The target is an acyl carrier protein from Bacillota, possibly a single domain of it: MNFEEKIISIIKNNTEGKNKDVTISTDIRKDLGIDSFDSLMVITALEDEFSIYIPDTDFEGINTVSDIIRLLLEKYPDLGEKSYD

The starting binder is a nanobody (VHH): QVQLQESGGGLVQAGGSLRLSCAASGILFRDSILAWYRQTPGKQRERIAIIQLDDSTDYVDSVKGRFTISRDDAKNTMYLQMNSLIPEDTAVYYCNLLYMRGRRRKIFWGRGTQVTVSS

A model of the two together, with the target as the first chain:
């Protein structure tokens, strides 16, 4: 799968969003109702999948899936060029 | 390496009690947020209880007053006391650990233990 699809998969697997339509425009707080623990689970899953570090402060300004994609590609542009299982 | 092992599951009559345990090796619970999740076939996993680094706890409404999460950092073990069980509590129960020390974070899951509540 591509980078965008992989991000969506991680979010679905680490929130209660598995039965919901998750797209790049999805607001993870308003639409998925994640709490602060869910946010840590998502951050940690992203760090683990991509072998990166994401400061909690960077995630404070994140609302949508597209915000997450932008954040990661700004710091790690090569992530967008890979295939993911 | 890190291993999480649940125990204490099984078959119990409605109204009965079970105590689940989750023991860890290779990682310290004192640096971790701990949770219990459960899953029935065809449904997504739900977090039913959580215990934070400061020992504060929270529960989903369906288990409040019946279930108690606790931890013993000296034994590197967490527990779920389940009282007044009902058939709707039938599920696979999973131990979850979010390790947090400095900038290092890791998620670990147990293999799950089946709880079956007969009517």

The site is largely helical, with the target's hydrophobic Phe37, Leu40 and Met41 lying between acidic groups. The binder's Ile33, Ile50 and Leu98 meet Phe37, while its Ile107 rests against Met41, Thr44 and Ala45. Salt bridges join its Arg47 to Asp35 and Asp38, its Arg105 to Glu47 and Asp56, and its Lys106 to Asp48.

Numbering is sequential along each chain, not by an antibody scheme. All structures and binding effects here are computed, not measured.

## Round 1: L53P and K106R

Applied to the starting design, L53P and K106R strongly disfavor predicted binding. The variant has no reliable placement on the target. The binder's Leu53 has no regular contact, but proline could distort CDR2. Arginine keeps the charge of Lys106, yet may fit the target's Asp48 differently. The starting design remains the working design.

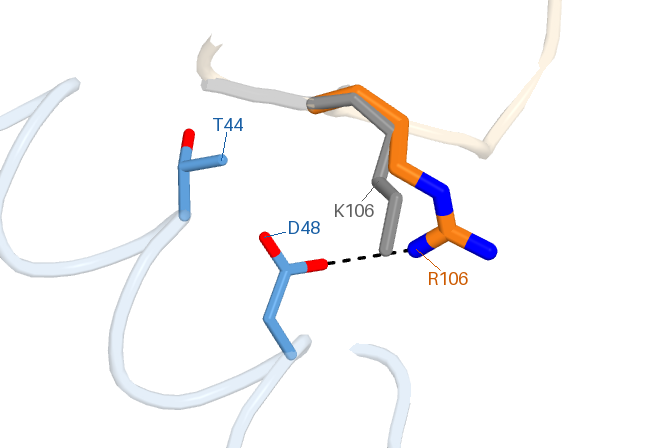
K106R near the target's Thr44 and Asp48, with the old side chain gray, the new one orange and target residues blue. The close-ups each come from a single predicted structure, whose polar contacts are dashed; the text counts only contacts that most of the models share.

## Round 2: I50Y and R103N

Next come I50Y and R103N, which leave predicted binding about the same. Tyrosine takes over the contact with the target's Phe37, and asparagine adds a hydrogen bond to the target's Tyr53. However, the binder's Leu98 loses Phe37, and its Asp58 approaches the like-charged Asp35. Gains and losses may cancel, and neither substitution is kept.

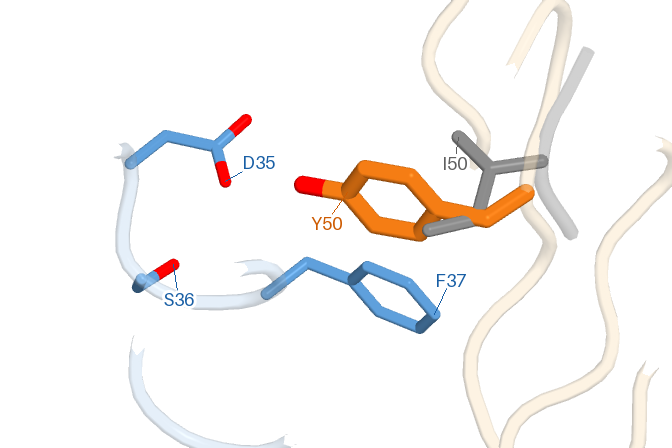
I50Y beside the target's Asp35, Ser36 and Phe37.

## Round 3: Q52W and R104Y

With Q52W and R104Y in place, predicted binding rises. In CDR2, Gln52 has no lasting contact, whereas tryptophan reaches the target's Phe37. Position 104 in CDR3 stays clear of the target with either residue. The broad indole ring covering a hydrophobic side chain is the likelier explanation, though the pair is not separated. Both enter the working design.

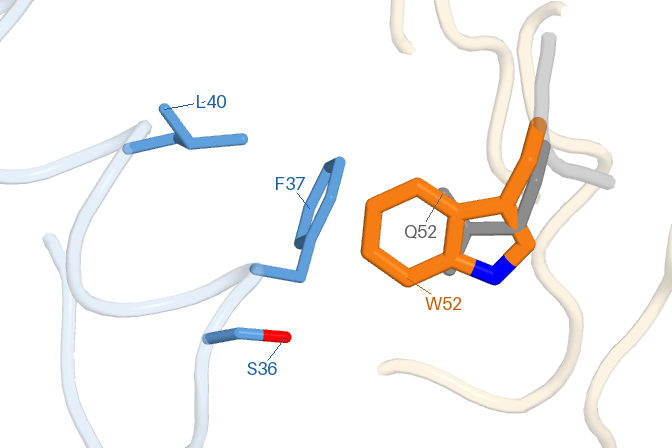
Q52W with the target's Ser36, Phe37 and Leu40.

## Round 4: W52F and R103T

After W52F and R103T, predicted binding is worse than that of the working design. Phenylalanine loses the contact that tryptophan makes with the target's Phe37, while threonine still touches the target's Tyr53, as Arg103 does. This suggests that position 52 needs reach as well as aromatic character. The working design stands.

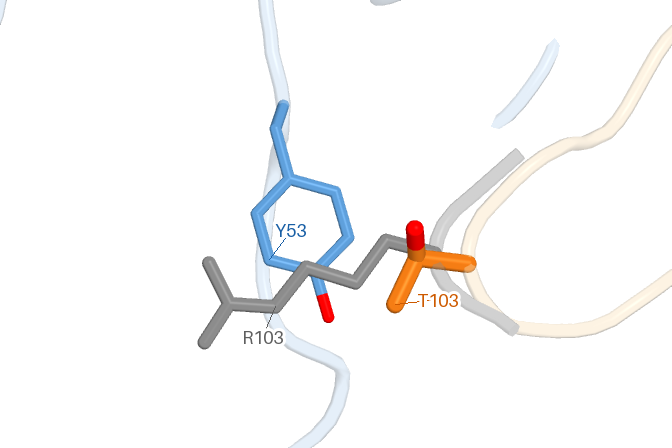
R103T next to the target's Tyr53.

## Round 5: L98W and R103L

For the L98W and R103L variant, predicted affinity declines sharply. No dependable complex emerges. The binder's Leu98 lies against the target's Leu40, centrally in the site, where tryptophan may be too bulky. Leucine at 103 also removes a positive charge beside the target's Tyr53, on an acidic protein. Both are set aside.

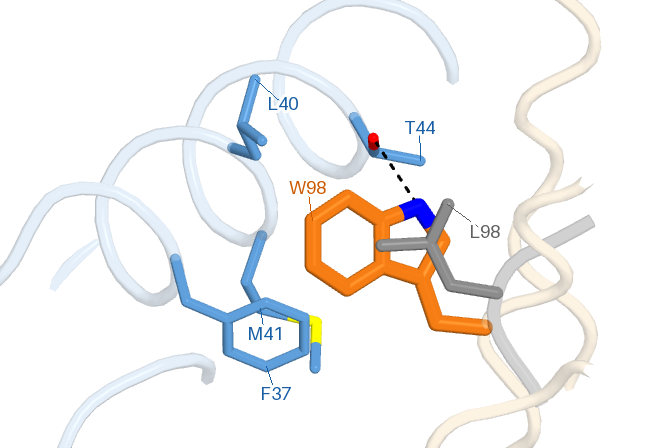
L98W among the target's Phe37, Leu40, Met41 and Thr44.

## Round 6: I50Y and I107Y

For I50Y with I107Y, the computed verdict is strongly unfavorable. The binding mode becomes uncertain. Tyr50, which replaces a contact with the target's Phe37, was tolerated in round 2, although before Trp52 arrived. Suspicion therefore leans toward Tyr107, whose ring may not fit where isoleucine meets the target's Met41, Thr44 and Ala45. Neither is retained.

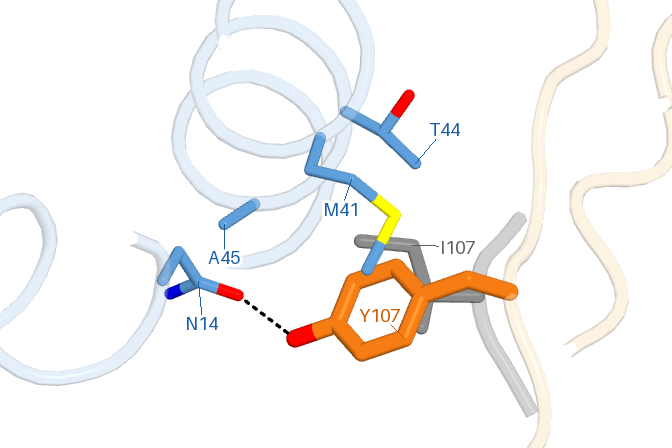
I107Y with the target's Asn14, Met41, Thr44 and Ala45.

## Round 7: S32N and L53I

Applied to the working design, S32N and L53I disfavor predicted binding. Neither position, in CDR1 and CDR2 respectively, touches the target consistently before or after, so the contacts do not explain the decline. An effect on loop shape is possible. The pair is dropped.

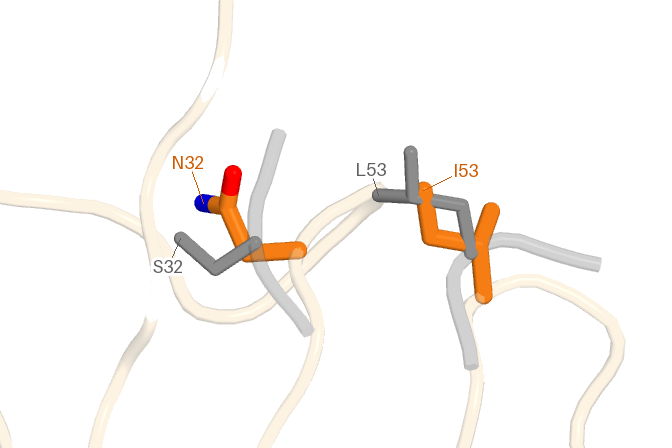
S32N and L53I, with no target residue near enough to be drawn.

## Round 8: N96I and I107W

Consider N96I and I107W: together they greatly hurt predicted binding. In CDR3, Asn96 grazes the target's Phe37 and Met41, and isoleucine loses even that. Tryptophan at 107 keeps Met41 and Thr44 but gives up Ala45, again suggesting that a large ring fits poorly here. The binder's Ala35 and Tyr37 gain contact with Phe37, evidently without compensating. The working design is unchanged.

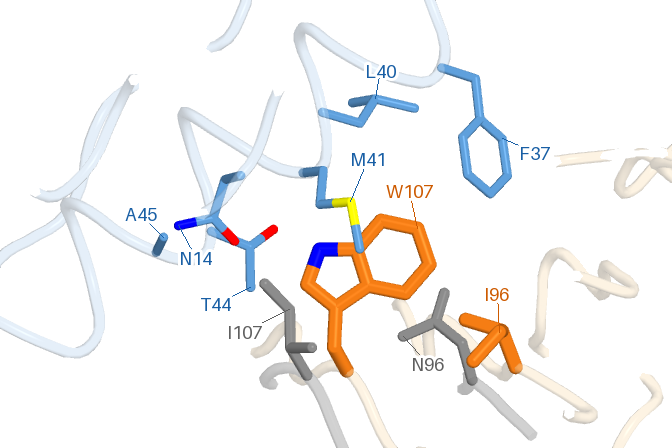
I107W and N96I near the target's Phe37, Met41, Thr44 and Ala45.

## Round 9: I33T and L98T

With I33T and L98T in place, predicted binding falls steeply. The variant finds no convincing position on the target. The binder's Ile33 and Leu98 cover the target's Phe37 and Leu40, respectively. Threonine is smaller and carries a hydroxyl, so it probably shields this nonpolar surface less well. Both are discarded.

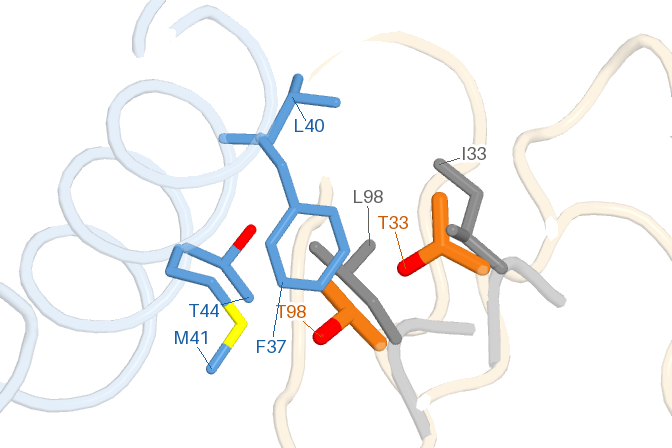
L98T and I33T laid onto the earlier pose, beside the target's Phe37, Leu40, Met41 and Thr44.

## Round 10: R105N and I107V

After R105N and I107V, modelled binding is far worse than the working design's. The complex is too uncertain to show new contacts. Neutral asparagine cannot replace the salt bridges from Arg105 to the target's Glu47 and Asp56, and valine offers Met41, Thr44 and Ala45 less surface than isoleucine. Either loss could matter, and neither substitution is kept.

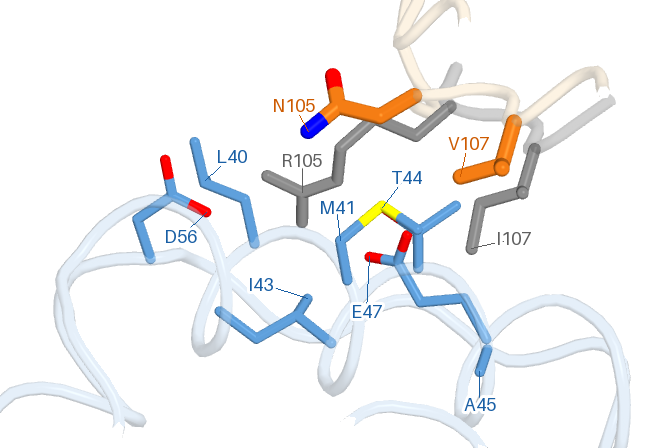
R105N and I107V with the target's Met41, Thr44, Ala45, Glu47 and Asp56.

## Round 11: R30S and M100R

For the R30S and M100R variant, predicted affinity improves. Position 30 in CDR1 remains out of contact. In CDR3, Met100 only brushes the target's Leu40, whereas arginine lies against it, hydrogen-bonds to Thr44 and forms a salt bridge with Asp56. Its hydrocarbon stem and charged tip plausibly suit this border between nonpolar and acidic surface. The binder's Arg105 shifts from Thr44 toward Glu47 and Tyr53. Both substitutions are carried forward.

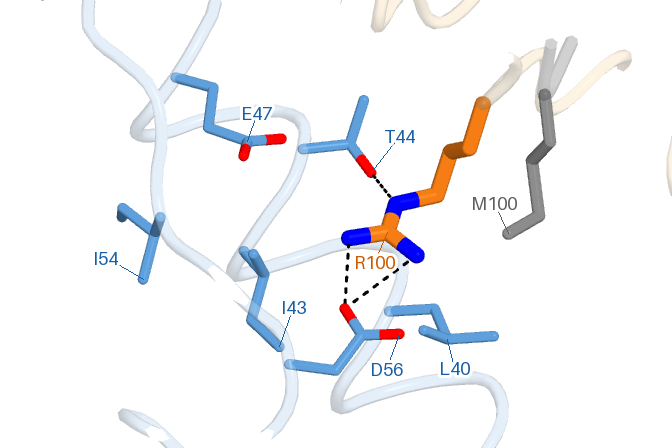
M100R with the target's Leu40, Thr44, Glu47 and Asp56.

## Round 12: A35L and Y99E

For A35L with Y99E, the predicted verdict is strongly unfavorable. No trustworthy arrangement is found. The binder's Ala35 just reaches the target's Phe37, and leucine may crowd it. Tyr99 has no regular target contact, but glutamate could unsettle CDR3 or be repelled by the acidic target. The working design stays as it is.

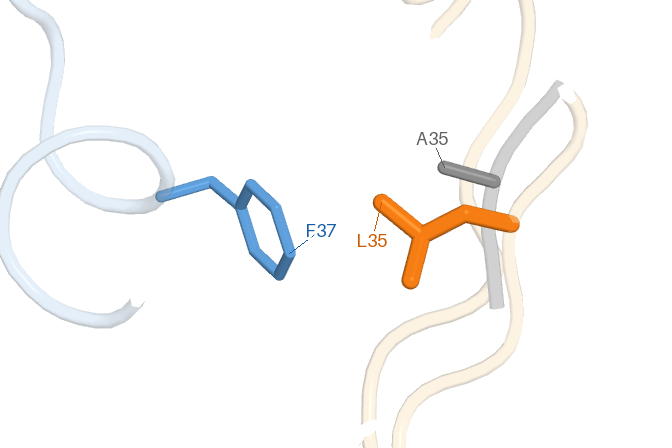
A35L facing the target's Phe37.

## Round 13: R105T and I107L

Applied to the working design, R105T and I107L strongly disfavor computed binding. Threonine trades the salt bridge with the target's Glu47 for a hydrogen bond and leaves Tyr53. Leucine holds Met41 but not Thr44 or Ala45, and the binder's Leu98 loses Phe37 and Thr44. The thinner packing suggests that isoleucine's branching matters, although Thr105 may contribute. Neither is adopted.

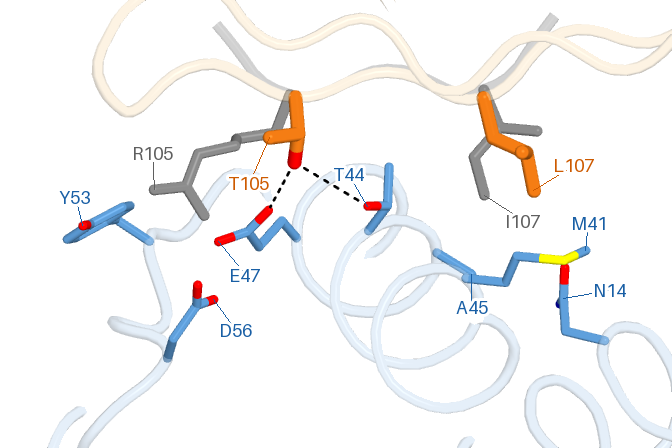
R105T and I107L with the target's Met41, Thr44, Ala45, Glu47 and Tyr53.

## Round 14: L98T and K106V

Now take L98T and K106V, which badly hurt predicted binding. The docking is again unreliable. In the working design, Leu98 spans the target's Phe37, Leu40, Met41 and Thr44, a stretch that threonine is probably too short and polar to cover. Valine cannot preserve the salt bridge from Lys106 to the target's Asp48. Both are left behind.

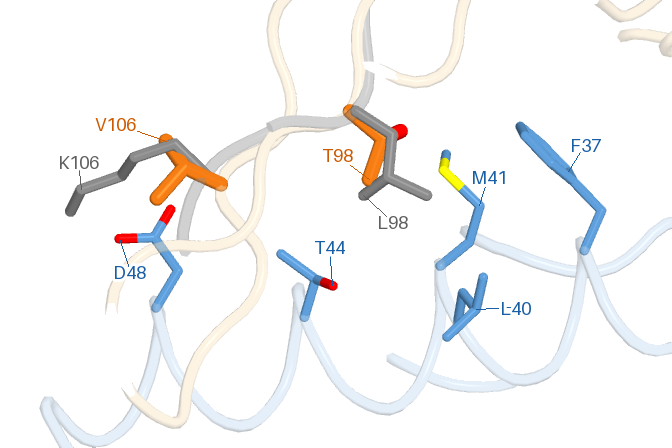
L98T and K106V laid onto the earlier pose, near the target's Phe37, Leu40, Met41, Thr44 and Asp48.

## Round 15: S32N and R105S

With S32N and R105S in place, predicted binding rises. Asn32 makes no lasting contact. Serine stays against the target's Glu47, with a hydrogen bond replacing the salt bridge. Nearby, the binder's Arg100 exchanges its hydrogen bond to Thr44 for one to the Ile54 backbone, and its Arg103 moves from Tyr53 to Ser51. The binder's Trp52 gains Leu40, while its Leu98 loses Thr44.

With Arg100 serving the acidic patch, a small residue at 105 may let the loop settle. Asparagine and threonine accompanied poor predictions, but each came with a substitution at 107. Asn32 and Ser105 both join the working design.

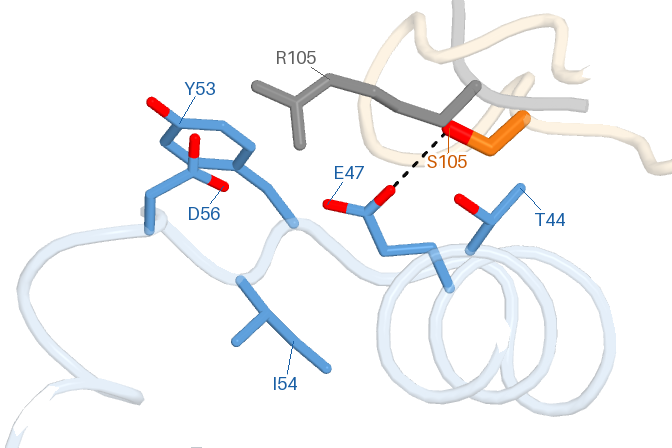
R105S with the target's Thr44, Glu47, Tyr53, Ile54 and Asp56.

## Round 16: G102F and S105K

After G102F and S105K, predicted binding is far worse than the working design's. Phenylalanine rests on the target's Tyr53, which glycine only skims, and lysine forms a salt bridge with Glu47 while touching Thr44. However, the binder's Arg100 loses its own Glu47 bridge and its packing against Thr44, and its Trp52 loses Leu40. Lysine may compete with Arg100, or the loop may need glycine's flexibility. Neither is kept.

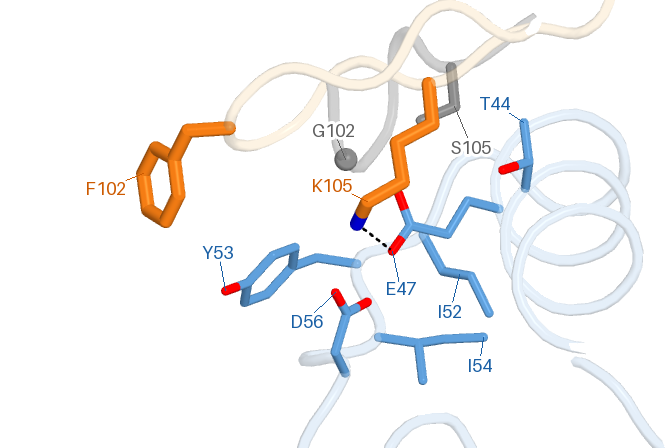
S105K and G102F with the target's Thr44, Glu47, Ile52 and Tyr53.

## The resulting design

The best design overall comes from round 15. It carries R30S, S32N, Q52W, M100R, R104Y and R105S, and is predicted to bind far better than the start, with a confidently modelled interface.

Its sequence is: QVQLQESGGGLVQAGGSLRLSCAASGILFSDNILAWYRQTPGKQRERIAIIWLDDSTDYVDSVKGRFTISRDDAKNTMYLQMNSLIPEDTAVYYCNLLYRRGRYSKIFWGRGTQVTVSS

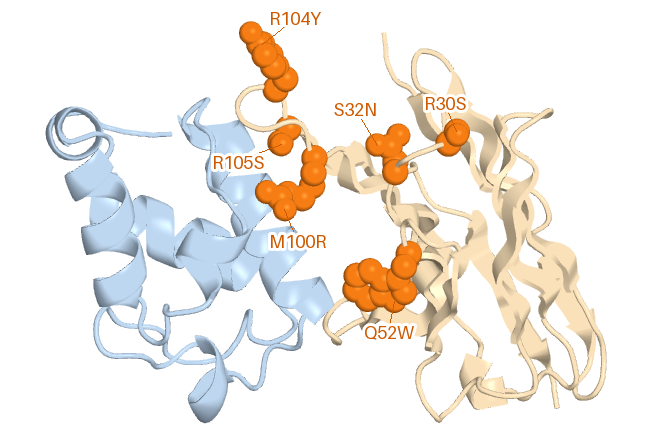
The whole final complex, with the target pale blue, the binder pale orange and side chains that differ from the start as orange spheres.

## What the target asks of a binder

The predictions favor a closely fitted hydrophobic center. The binder's Ile33, Ala35, Tyr37, Ile50, Trp52 and Leu98 surround the target's Phe37, with Trp52 and Leu98 extending to Leu40. Position 52 appears to need a large ring, and 98 a medium aliphatic chain. At 107, isoleucine covers the target's Met41, Thr44 and Ala45, and every variant replacing it is predicted to fare far worse.

Around this center, they favor well-placed positive charges: the binder's Arg47 for Asp35 and Asp38, Arg100 for Glu47 and Asp56, and Lys106 for Asp48. Once Arg100 is present, a small hydrogen-bonding serine at 105 suits the target's Glu47.

They argue against added bulk at binder positions 35, 98, 102 and 107, polar replacements at 33 and 98, and a lysine at 105 beside Arg100. Because substitutions come in pairs, these individual preferences remain inferences. A new contact appears most useful when its neighbors keep their fit.